The target is an A1S_2505 family phage non-structural protein from Pseudomonadota.

Target sequence: MKRAFWSGDKIRRLNGKEIFVFGSNPQGRHGAGAARDAMSFGAVRFNGRGLQGSSYALVTKNLKAGFKEKSTGIVYEKEGYLSVSDEQIIDNIKELYACAESMPDYRFYIPYRLECWPNGGVKKSLNGHGAIKMLDLFFKAGTIPINISFHTSLKPYWR

Starting nanobody, numbered sequentially along the chain: QVQLQESGGGLVQPGGSLRLSCAASGLRFRVYNMGWFRQAPGKEREFVAMIRWRNGSTDYADSVKGRFTISRDNGKNTVYLQMDSLKPEDTAVYYCAAGLGFRPDYDSESSYTSWGQGTQVTVSS

The predicted pose of the binder on its target:
Amino acid sequence: MKRAFWSGDKIRRLNGKEIFVFGSNPQGRHGAGAARDAMSFGAVRFNGRGLQGSSYALVTKNLKAGFKEKSTGIVYEKEGYLSVSDEQIIDNIKELYACAESMPDYRFYIPYRLECWPNGGVKKSLNGHGAIKMLDLFFKAGTIPINISFHTSLKPYWR
Amino acid sequence: QVQLQESGGGLVQPGGSLRLSCAASGLRFRVYNMGWFRQAPGKEREFVAMIRWRNGSTDYADSVKGRFTISRDNGKNTVYLQMDSLKPEDTAVYYCAAGLGFRPDYDSESSYTSWGQGTQVTVSS
């Protein structure tokens, strides 16, 4: 089996055995960016982590300093921009890998793609990371399961 | 996809000790929360102890706190339950369980997707 990549400006529909992965927060407040799109795929308000409907919540940002996440036992010290460490994101990606491998008939879509502002600057996600940085974290988390699909704009950076 | 096999059960006198082991095999064992449940004859299976993969933090049923200790050795893919000060009411089949760390209720069977076949512990004089 060969790794598939998705194309276009965003994932608009899911068919059958497809999961939309989105950047989330431990509070499960799915109000912006890919998290807002995930609501149409069955993301659950106040559920910040893991499988929900036809989506998977990958925690990459915290909204309230001092928040204690019951499911993991983590206490998040910072909020907003870069509030979840690279190490924590890598750990969260490792969980996603285990989930994806347990569901080999499903395809998991990662929404990050290269975009630029009109002035040439690279757009970053709400968690403070650009698409190339996020891809690097995915590689650091280990071998990426074959059923996880990234955007074609990241294909030149695939190692 | 984690496969689990318990060992270390047996017959022990009240006040004695046993150490249960749970050998795990399969991909990515290190990202699973691990737990122990038990089922006495005629009773529902109940939570005993769990250990989280991220930080090694633990939780215990009130009936075993201070007497039982859960631990894990990721190098050996093994989880342990050290049972001290055993009582007749600890008599049960003990089950090892594994679940991904995003499931919220650590003491619910529904948070664990892989189970061992169980090992018998009998505490009697």
């Amino acid at each position: 089996m060969k790794r598939a990549f998705w194309s276009g400006d965003k994932i608009r529909r899911l068919n059958g055995k497809e999961i939309f992965v989105f950047g989330s927060n431990p509070q499960g407040r799915h109000g912006a960016g890919a998290a807002r799109d995930a609501m149409s795929f069955g993301a659950v308000r106040f559920n910040g982590r893991g499988l929900q409907g036809s989506s998977y919540a990958l925690v990459t940002k915290n909204l309230k300093a001092g928040f204690k996440e019951k499911s993991t036992g983590i206490v998040y010290e910072k909020e907003g921009y870069l509030s979840v460490s690279d190490e924590q994101i890598i750990d969260n990606i490792k969980e996603l890998y285990a989930c994806a491998e347990s569901m080999p008939d499903y395809r998991f879509y990662i929404p990050y793609r290269l975009e630029c502002w009109p002035n040439g600057g690279v757009k970053k996600s709400l968690n403070g990371h650009g698409a190339i940085k996020m891809l690097d974290l995915f590689f650091k988390a280990g071998t990426i399961p074959i059923n996880i699909s990234f955007h074609t704009s990241l294909k030149p950076y695939w190692r | 996809q984690v496969q689990l096999q318990e060992s270390g059960g047996g017959l022990v006198q009240p006040g004695g000790s046993l150490r249960l082991s749970c050998a795990a095999s399969g991909l990515r064992f290190r990202v699973y929360n691990m737990g122990w449940f038990r089922q006495a004859p005629g009773k529902e299976r109940e939570f005993v102890a769990m250990i989280r993969w991220r930080n090694g933090s633990t939780d215990y049923a009130d009936s075993v706190k201070g007497r039982f200790t859960i631990s894990r050795d990721n190098g050996k893919n093994t989880v342990y339950l050290q049972m001290d000060s055993l009582k007749p009411e600890d008599t049960a089949v003990y089950y090892c369980a594994a679940g991904l760390g995003f499931r919220p209720d650590y003491d619910s069977e529904s948070s664990y997707t892989s189970w061992g076949q169980g090992t018998q512990v009998t505490v009697s004089s």

All structures and binding changes here are computed predictions, not measurements.

Problem: Would R52→F with F102→L make the binder better?

Solution: Probably not; predicted binding is far worse. The binder's F102 rests against target R49, G50, Y56 and C99, whereas leucine reaches only R49 and S71. Phenylalanine at 52 also loses arginine's faint contact with the target's K70–G73 loop. The lost aromatic packing seems the likelier cause. The starting design remains the parent, the best design so far.

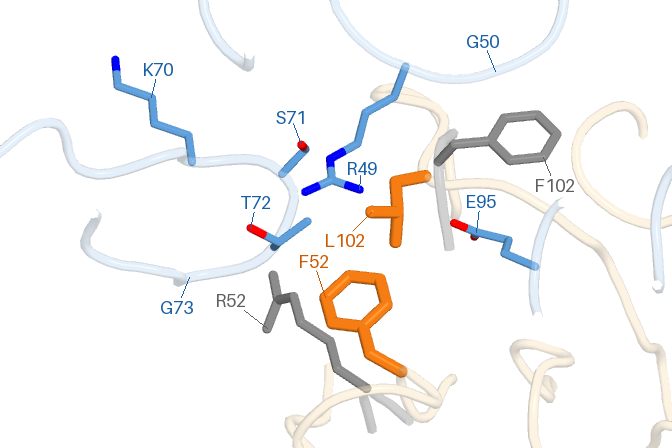
F102→L and R52→F, old side chains gray and new ones orange, with target R49, G50, K70–G73 and E95 in blue. Only one of the repeated predictions is pictured each time, with dashes for its possible hydrogen bonds; the description keeps to bonds found in a majority of the models.

Problem: L27→F with R52→L would impair recognition of the target. True?

Solution: Not true; modelled recognition stays about level, and the parent is kept. Binder position 27 gives up a glancing contact with target E101, while L52 settles against target T72 and the binder's G101 backbone gains a hydrogen bond to target E95. Neither original side chain appears essential here.

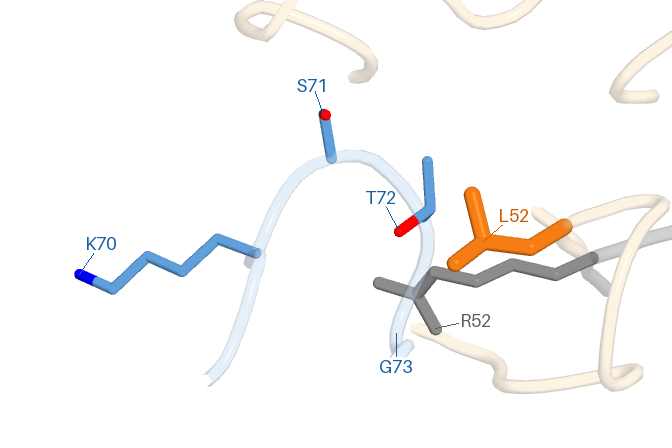
R52→L beside target K70–G73.

Problem: Would R52→I with R54→D disrupt binding to the target?

Solution: Yes, severe disruption is predicted, and the variant cannot be placed reliably. The parent's R54 lies against target T72 and I74, hydrogen-bonds to N92 and forms a salt bridge with E95. Aspartate is shorter and would plausibly be repelled by that glutamate, though R52→I may share the blame.

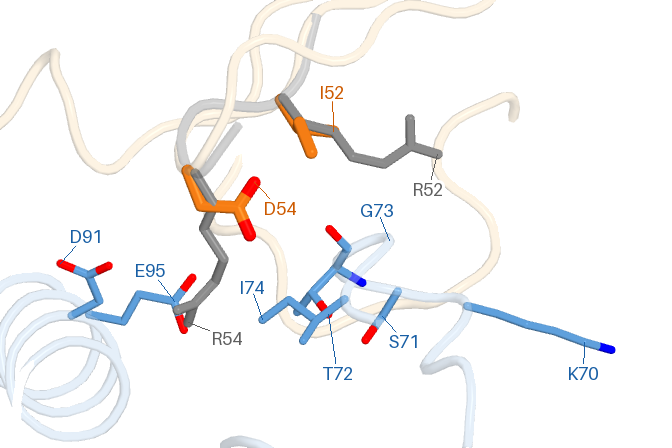
R54→D and R52→I laid onto the parent's pose, near target K70–I74, D91 and E95.

Problem: Would L27→R with R54→K improve the binder?

Solution: Probably not; it looks worse in the model. Binder K54 keeps the contacts with target T72, I74 and N92 but loses the salt bridge to E95, and binder W53 loses its hydrogen bond to the same glutamate. A new salt bridge from R27 to target E101, and backbone hydrogen bonds from G101 and F102 to target E95, apparently fail to compensate.

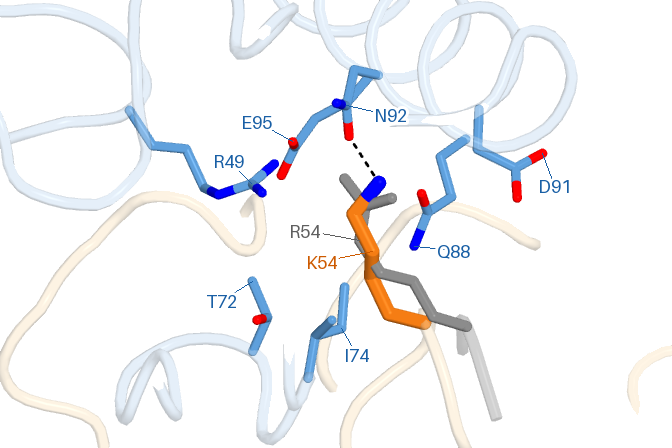
R54→K among target T72, I74, N92 and E95.

Problem: R54→K with G101→Y would impair recognition. True?

Solution: True; predicted recognition falls sharply, with no dependable bound arrangement. The binder again loses R54, while its G101, which grazes target S71, T72 and E95, acquires a bulky ring. Crowding could explain why this fares worse than the previous lysine variant, but there are no reliable contacts to confirm it.

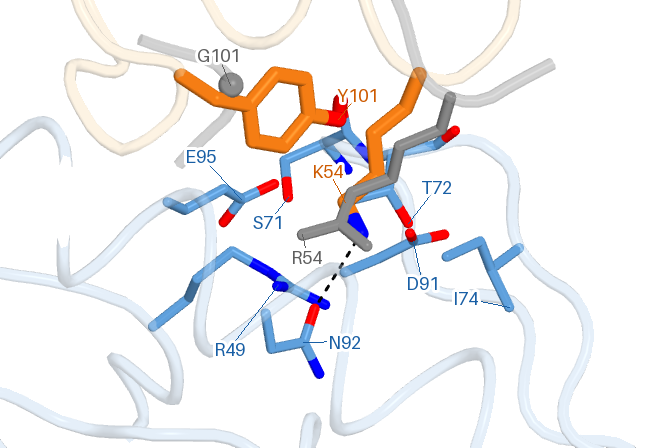
R54→K and G101→Y with target S71, T72, N92 and E95.

Problem: Would R52→Y with F102→Y disrupt binding?

Solution: Yes, binding is expected to weaken. Binder Y52 makes no lasting contact, and Y102 touches target S71 instead of the patch formed by R49, G50, Y56 and C99. An aromatic ring alone seems insufficient, perhaps because the patch cannot accommodate tyrosine's hydroxyl.

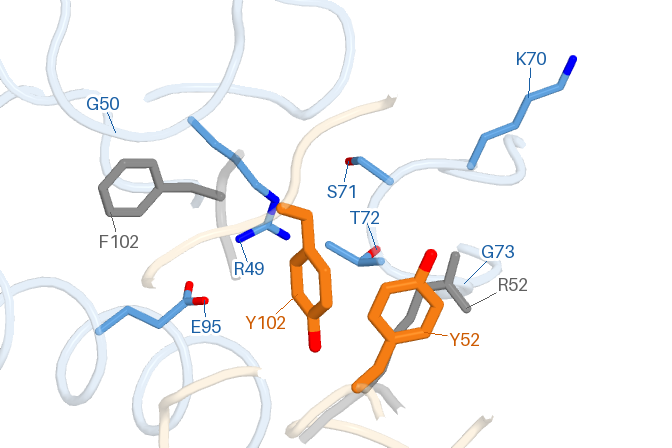
F102→Y and R52→Y near target R49, G50 and K70–G73.

Problem: Would R28→W with W53→K make the binder better?

Solution: Probably, yes; predicted binding improves, and this becomes the parent. Binder position 28 gives up a salt bridge to target E101 and a hydrogen bond to the T143 backbone, but tryptophan spreads across the target helix at K94, Y97, A98 and E101, hydrogen-bonding to the last. Binder K53 replaces a hydrogen bond to target E95 with a salt bridge, despite the target's positive R49 nearby. The binder's N33 also gains a hydrogen bond to the backbone of target S71. Either substitution, or both, could supply the gain.

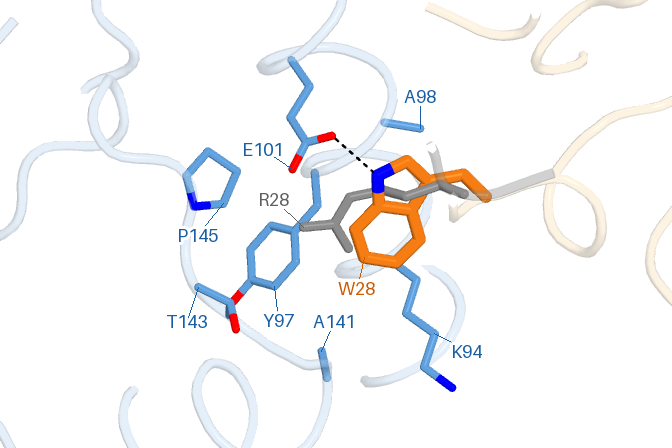
R28→W beside target K94, Y97, A98, E101 and T143.

Problem: W28→Y with L100→Y would impair recognition of the target. True?

Solution: True; the prediction is far worse and yields no trustworthy placement. In the parent, W28 covers the target helix and L100 touches target C99. Tyrosine may cover too little at the first site or be too bulky at the second; this round cannot separate the two.

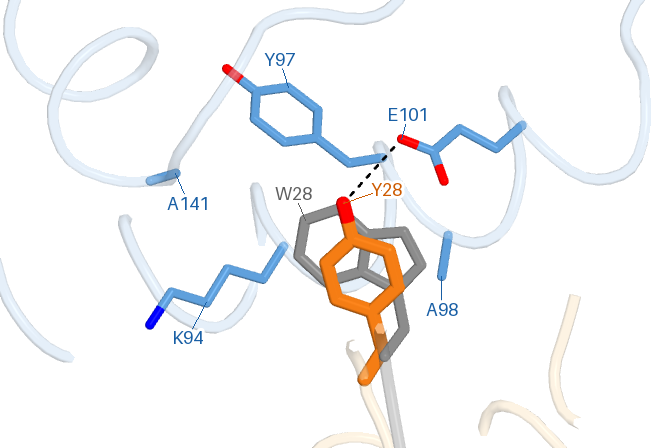
W28→Y with target K94, Y97, A98 and E101.

Problem: Would V31→W with K53→Q disrupt binding?

Solution: Yes, modelled binding suffers greatly. Neutral Q53 loses the salt bridge to target E95 and finds no stable partner. Binder position 31 shifts from target K94 and E95 to K94 and A98. Both positions thus let go of E95, a plausible cause even though binder F102 picks up contacts there.

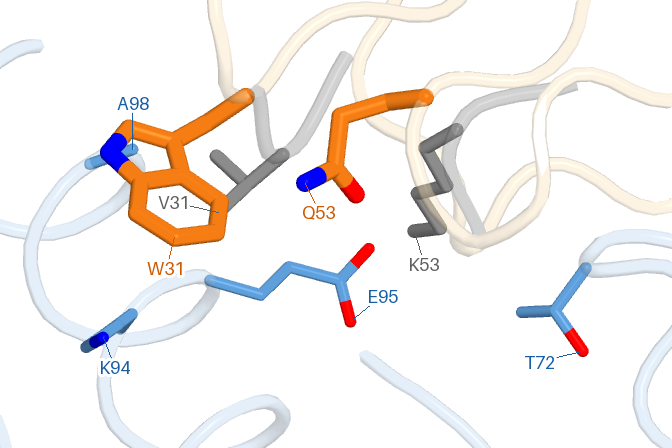
V31→W and K53→Q near target T72, K94, E95 and A98.

Problem: Would N55→S with Y106→P give a better binder?

Solution: Probably, yes; computed binding improves, and both substitutions carry forward. Binder N55 hydrogen-bonds to the backbone of target G73. The smaller serine still rests on G73 but bonds to the T72 backbone, through both its side chain and its own backbone, suggesting a closer fit to the loop. Binder P106 only brushes target K70, where tyrosine has no steady contact, though proline might help by stiffening CDR3.

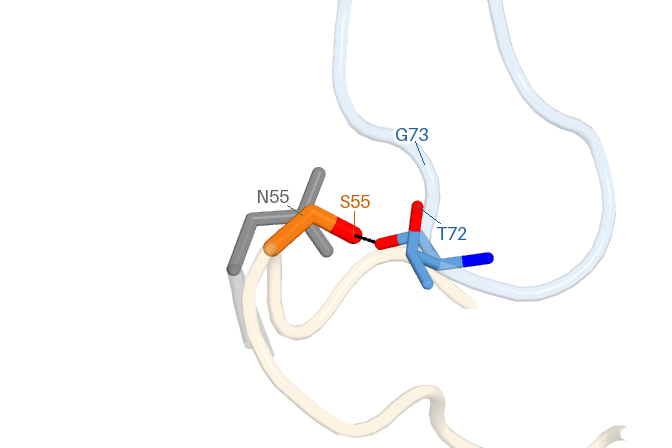
N55→S beside target T72 and G73.

Problem: W28→R with R103→G would impair recognition. True?

Solution: Not true; predicted recognition holds roughly steady, and the parent stays. Binder R28 covers less of the target helix, keeping Y97 and A98, but a salt bridge to E101 may offset that. Glycine at binder position 103 removes only a marginal contact with target S71.

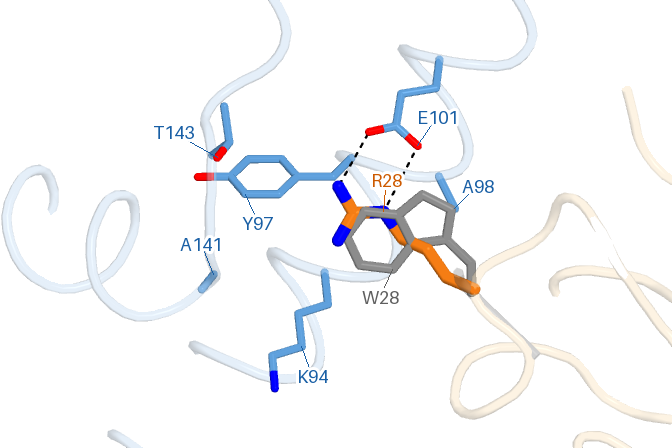
W28→R against target K94, Y97, A98 and E101.

Problem: Would K53→W with S55→N disrupt binding to the target?

Solution: Yes, weaker binding is predicted. Binder W53 touches target D91 and E95 but offers a hydrogen bond in place of the salt bridge, while N55 trades the bonds to target T72 for one to G73. The binder's V31 also leaves the helix, and its R54 leaves target I74. This supports the value of K53 and S55 as a pair.

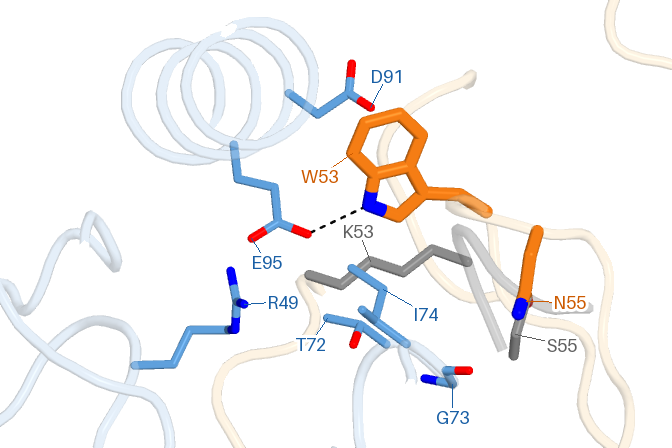
K53→W and S55→N with target T72, G73, D91 and E95.

Problem: Would W28→R with K53→W improve the binder?

Solution: Probably not; modelled binding is worse. Both residues recover their starting contacts, but the salt bridge from position 53 to target E95 goes, as does the backbone pairing of binder S55 with target T72. Since W28→R is tolerated alongside R103→G, losing K53 is the likelier cause.

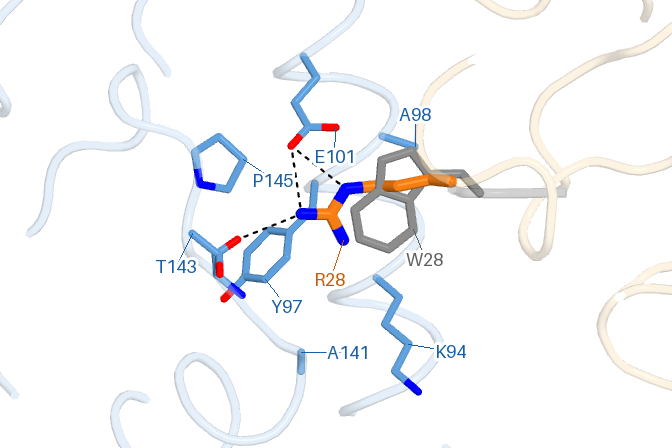
W28→R near target Y97, A98, E101 and T143.

Problem: W28→R with P104→K would impair recognition. True?

Solution: True; recognition is predicted to decline. Binder R28 again meets target Y97, A98 and E101, while K104 exchanges proline's light touch on target K70 for a hydrogen bond to the backbone of target F46. These contacts do not explain the decline; proline may help hold CDR3 in shape.

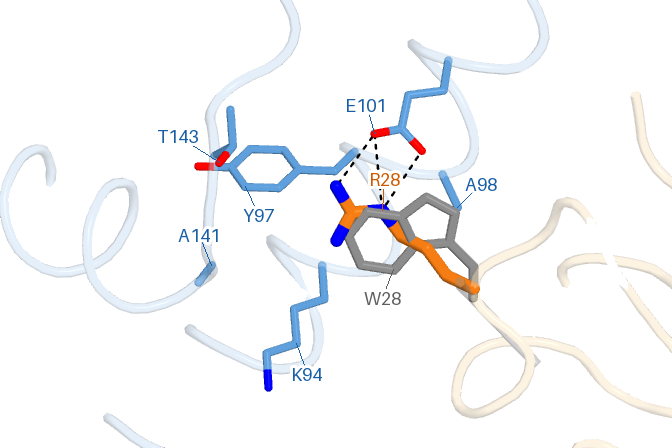
W28→R alongside target K94, Y97, A98 and E101.

Problem: Would N33→E with R52→Y disrupt binding?

Solution: Yes, the predicted loss is large. In this parent, N33 and R52 hydrogen-bond to the target backbone at S71 and K70, respectively. Both bonds disappear, although Y52 lies against those residues, and binder S55 loses its bonds to target T72. New contacts elsewhere, including a salt bridge from binder R30 to target D91, seem unable to replace this hold on the loop.

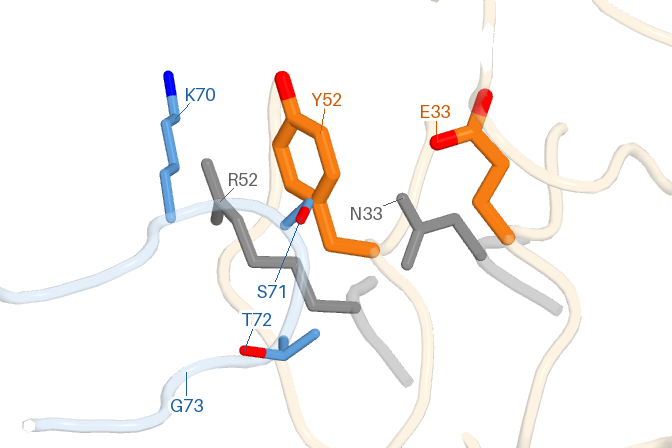
R52→Y and N33→E beside target K70–G73.

The best design overall carries R28→W, W53→K, N55→S and Y106→P: QVQLQESGGGLVQPGGSLRLSCAASGLWFRVYNMGWFRQAPGKEREFVAMIRKRSGSTDYADSVKGRFTISRDNGKNTVYLQMDSLKPEDTAVYYCAAGLGFRPDPDSESSYTSWGQGTQVTVSS

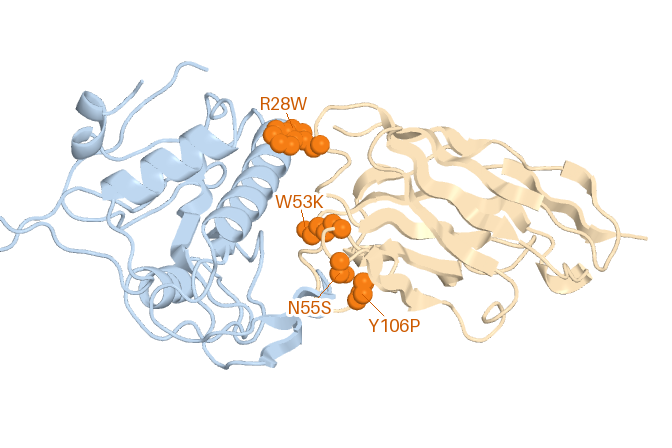
The final complex, target pale blue and binder pale orange, with side chains that differ from the start as orange spheres.

The predictions favor a binder that meets target E95 with positive side chains, lysine at 53 and arginine at 54, and hydrogen-bonds to the backbone of the target's K70–G73 loop through N33, R52 and a small serine at 55. They favor phenylalanine at 102 against target R49, G50, L51, Y56 and C99. Along the target helix from K94 to E101, they favor modest hydrophobic residues at binder positions 31 and 100, with tryptophan at 28, where arginine can also serve.

Judging from paired substitutions, the changes to avoid in the binder are acidic residues at 33 or 54, lysine at 54, neutral residues at 53, leucine or tyrosine at 102, large rings at 31, 100 or 101, and lysine in place of P104.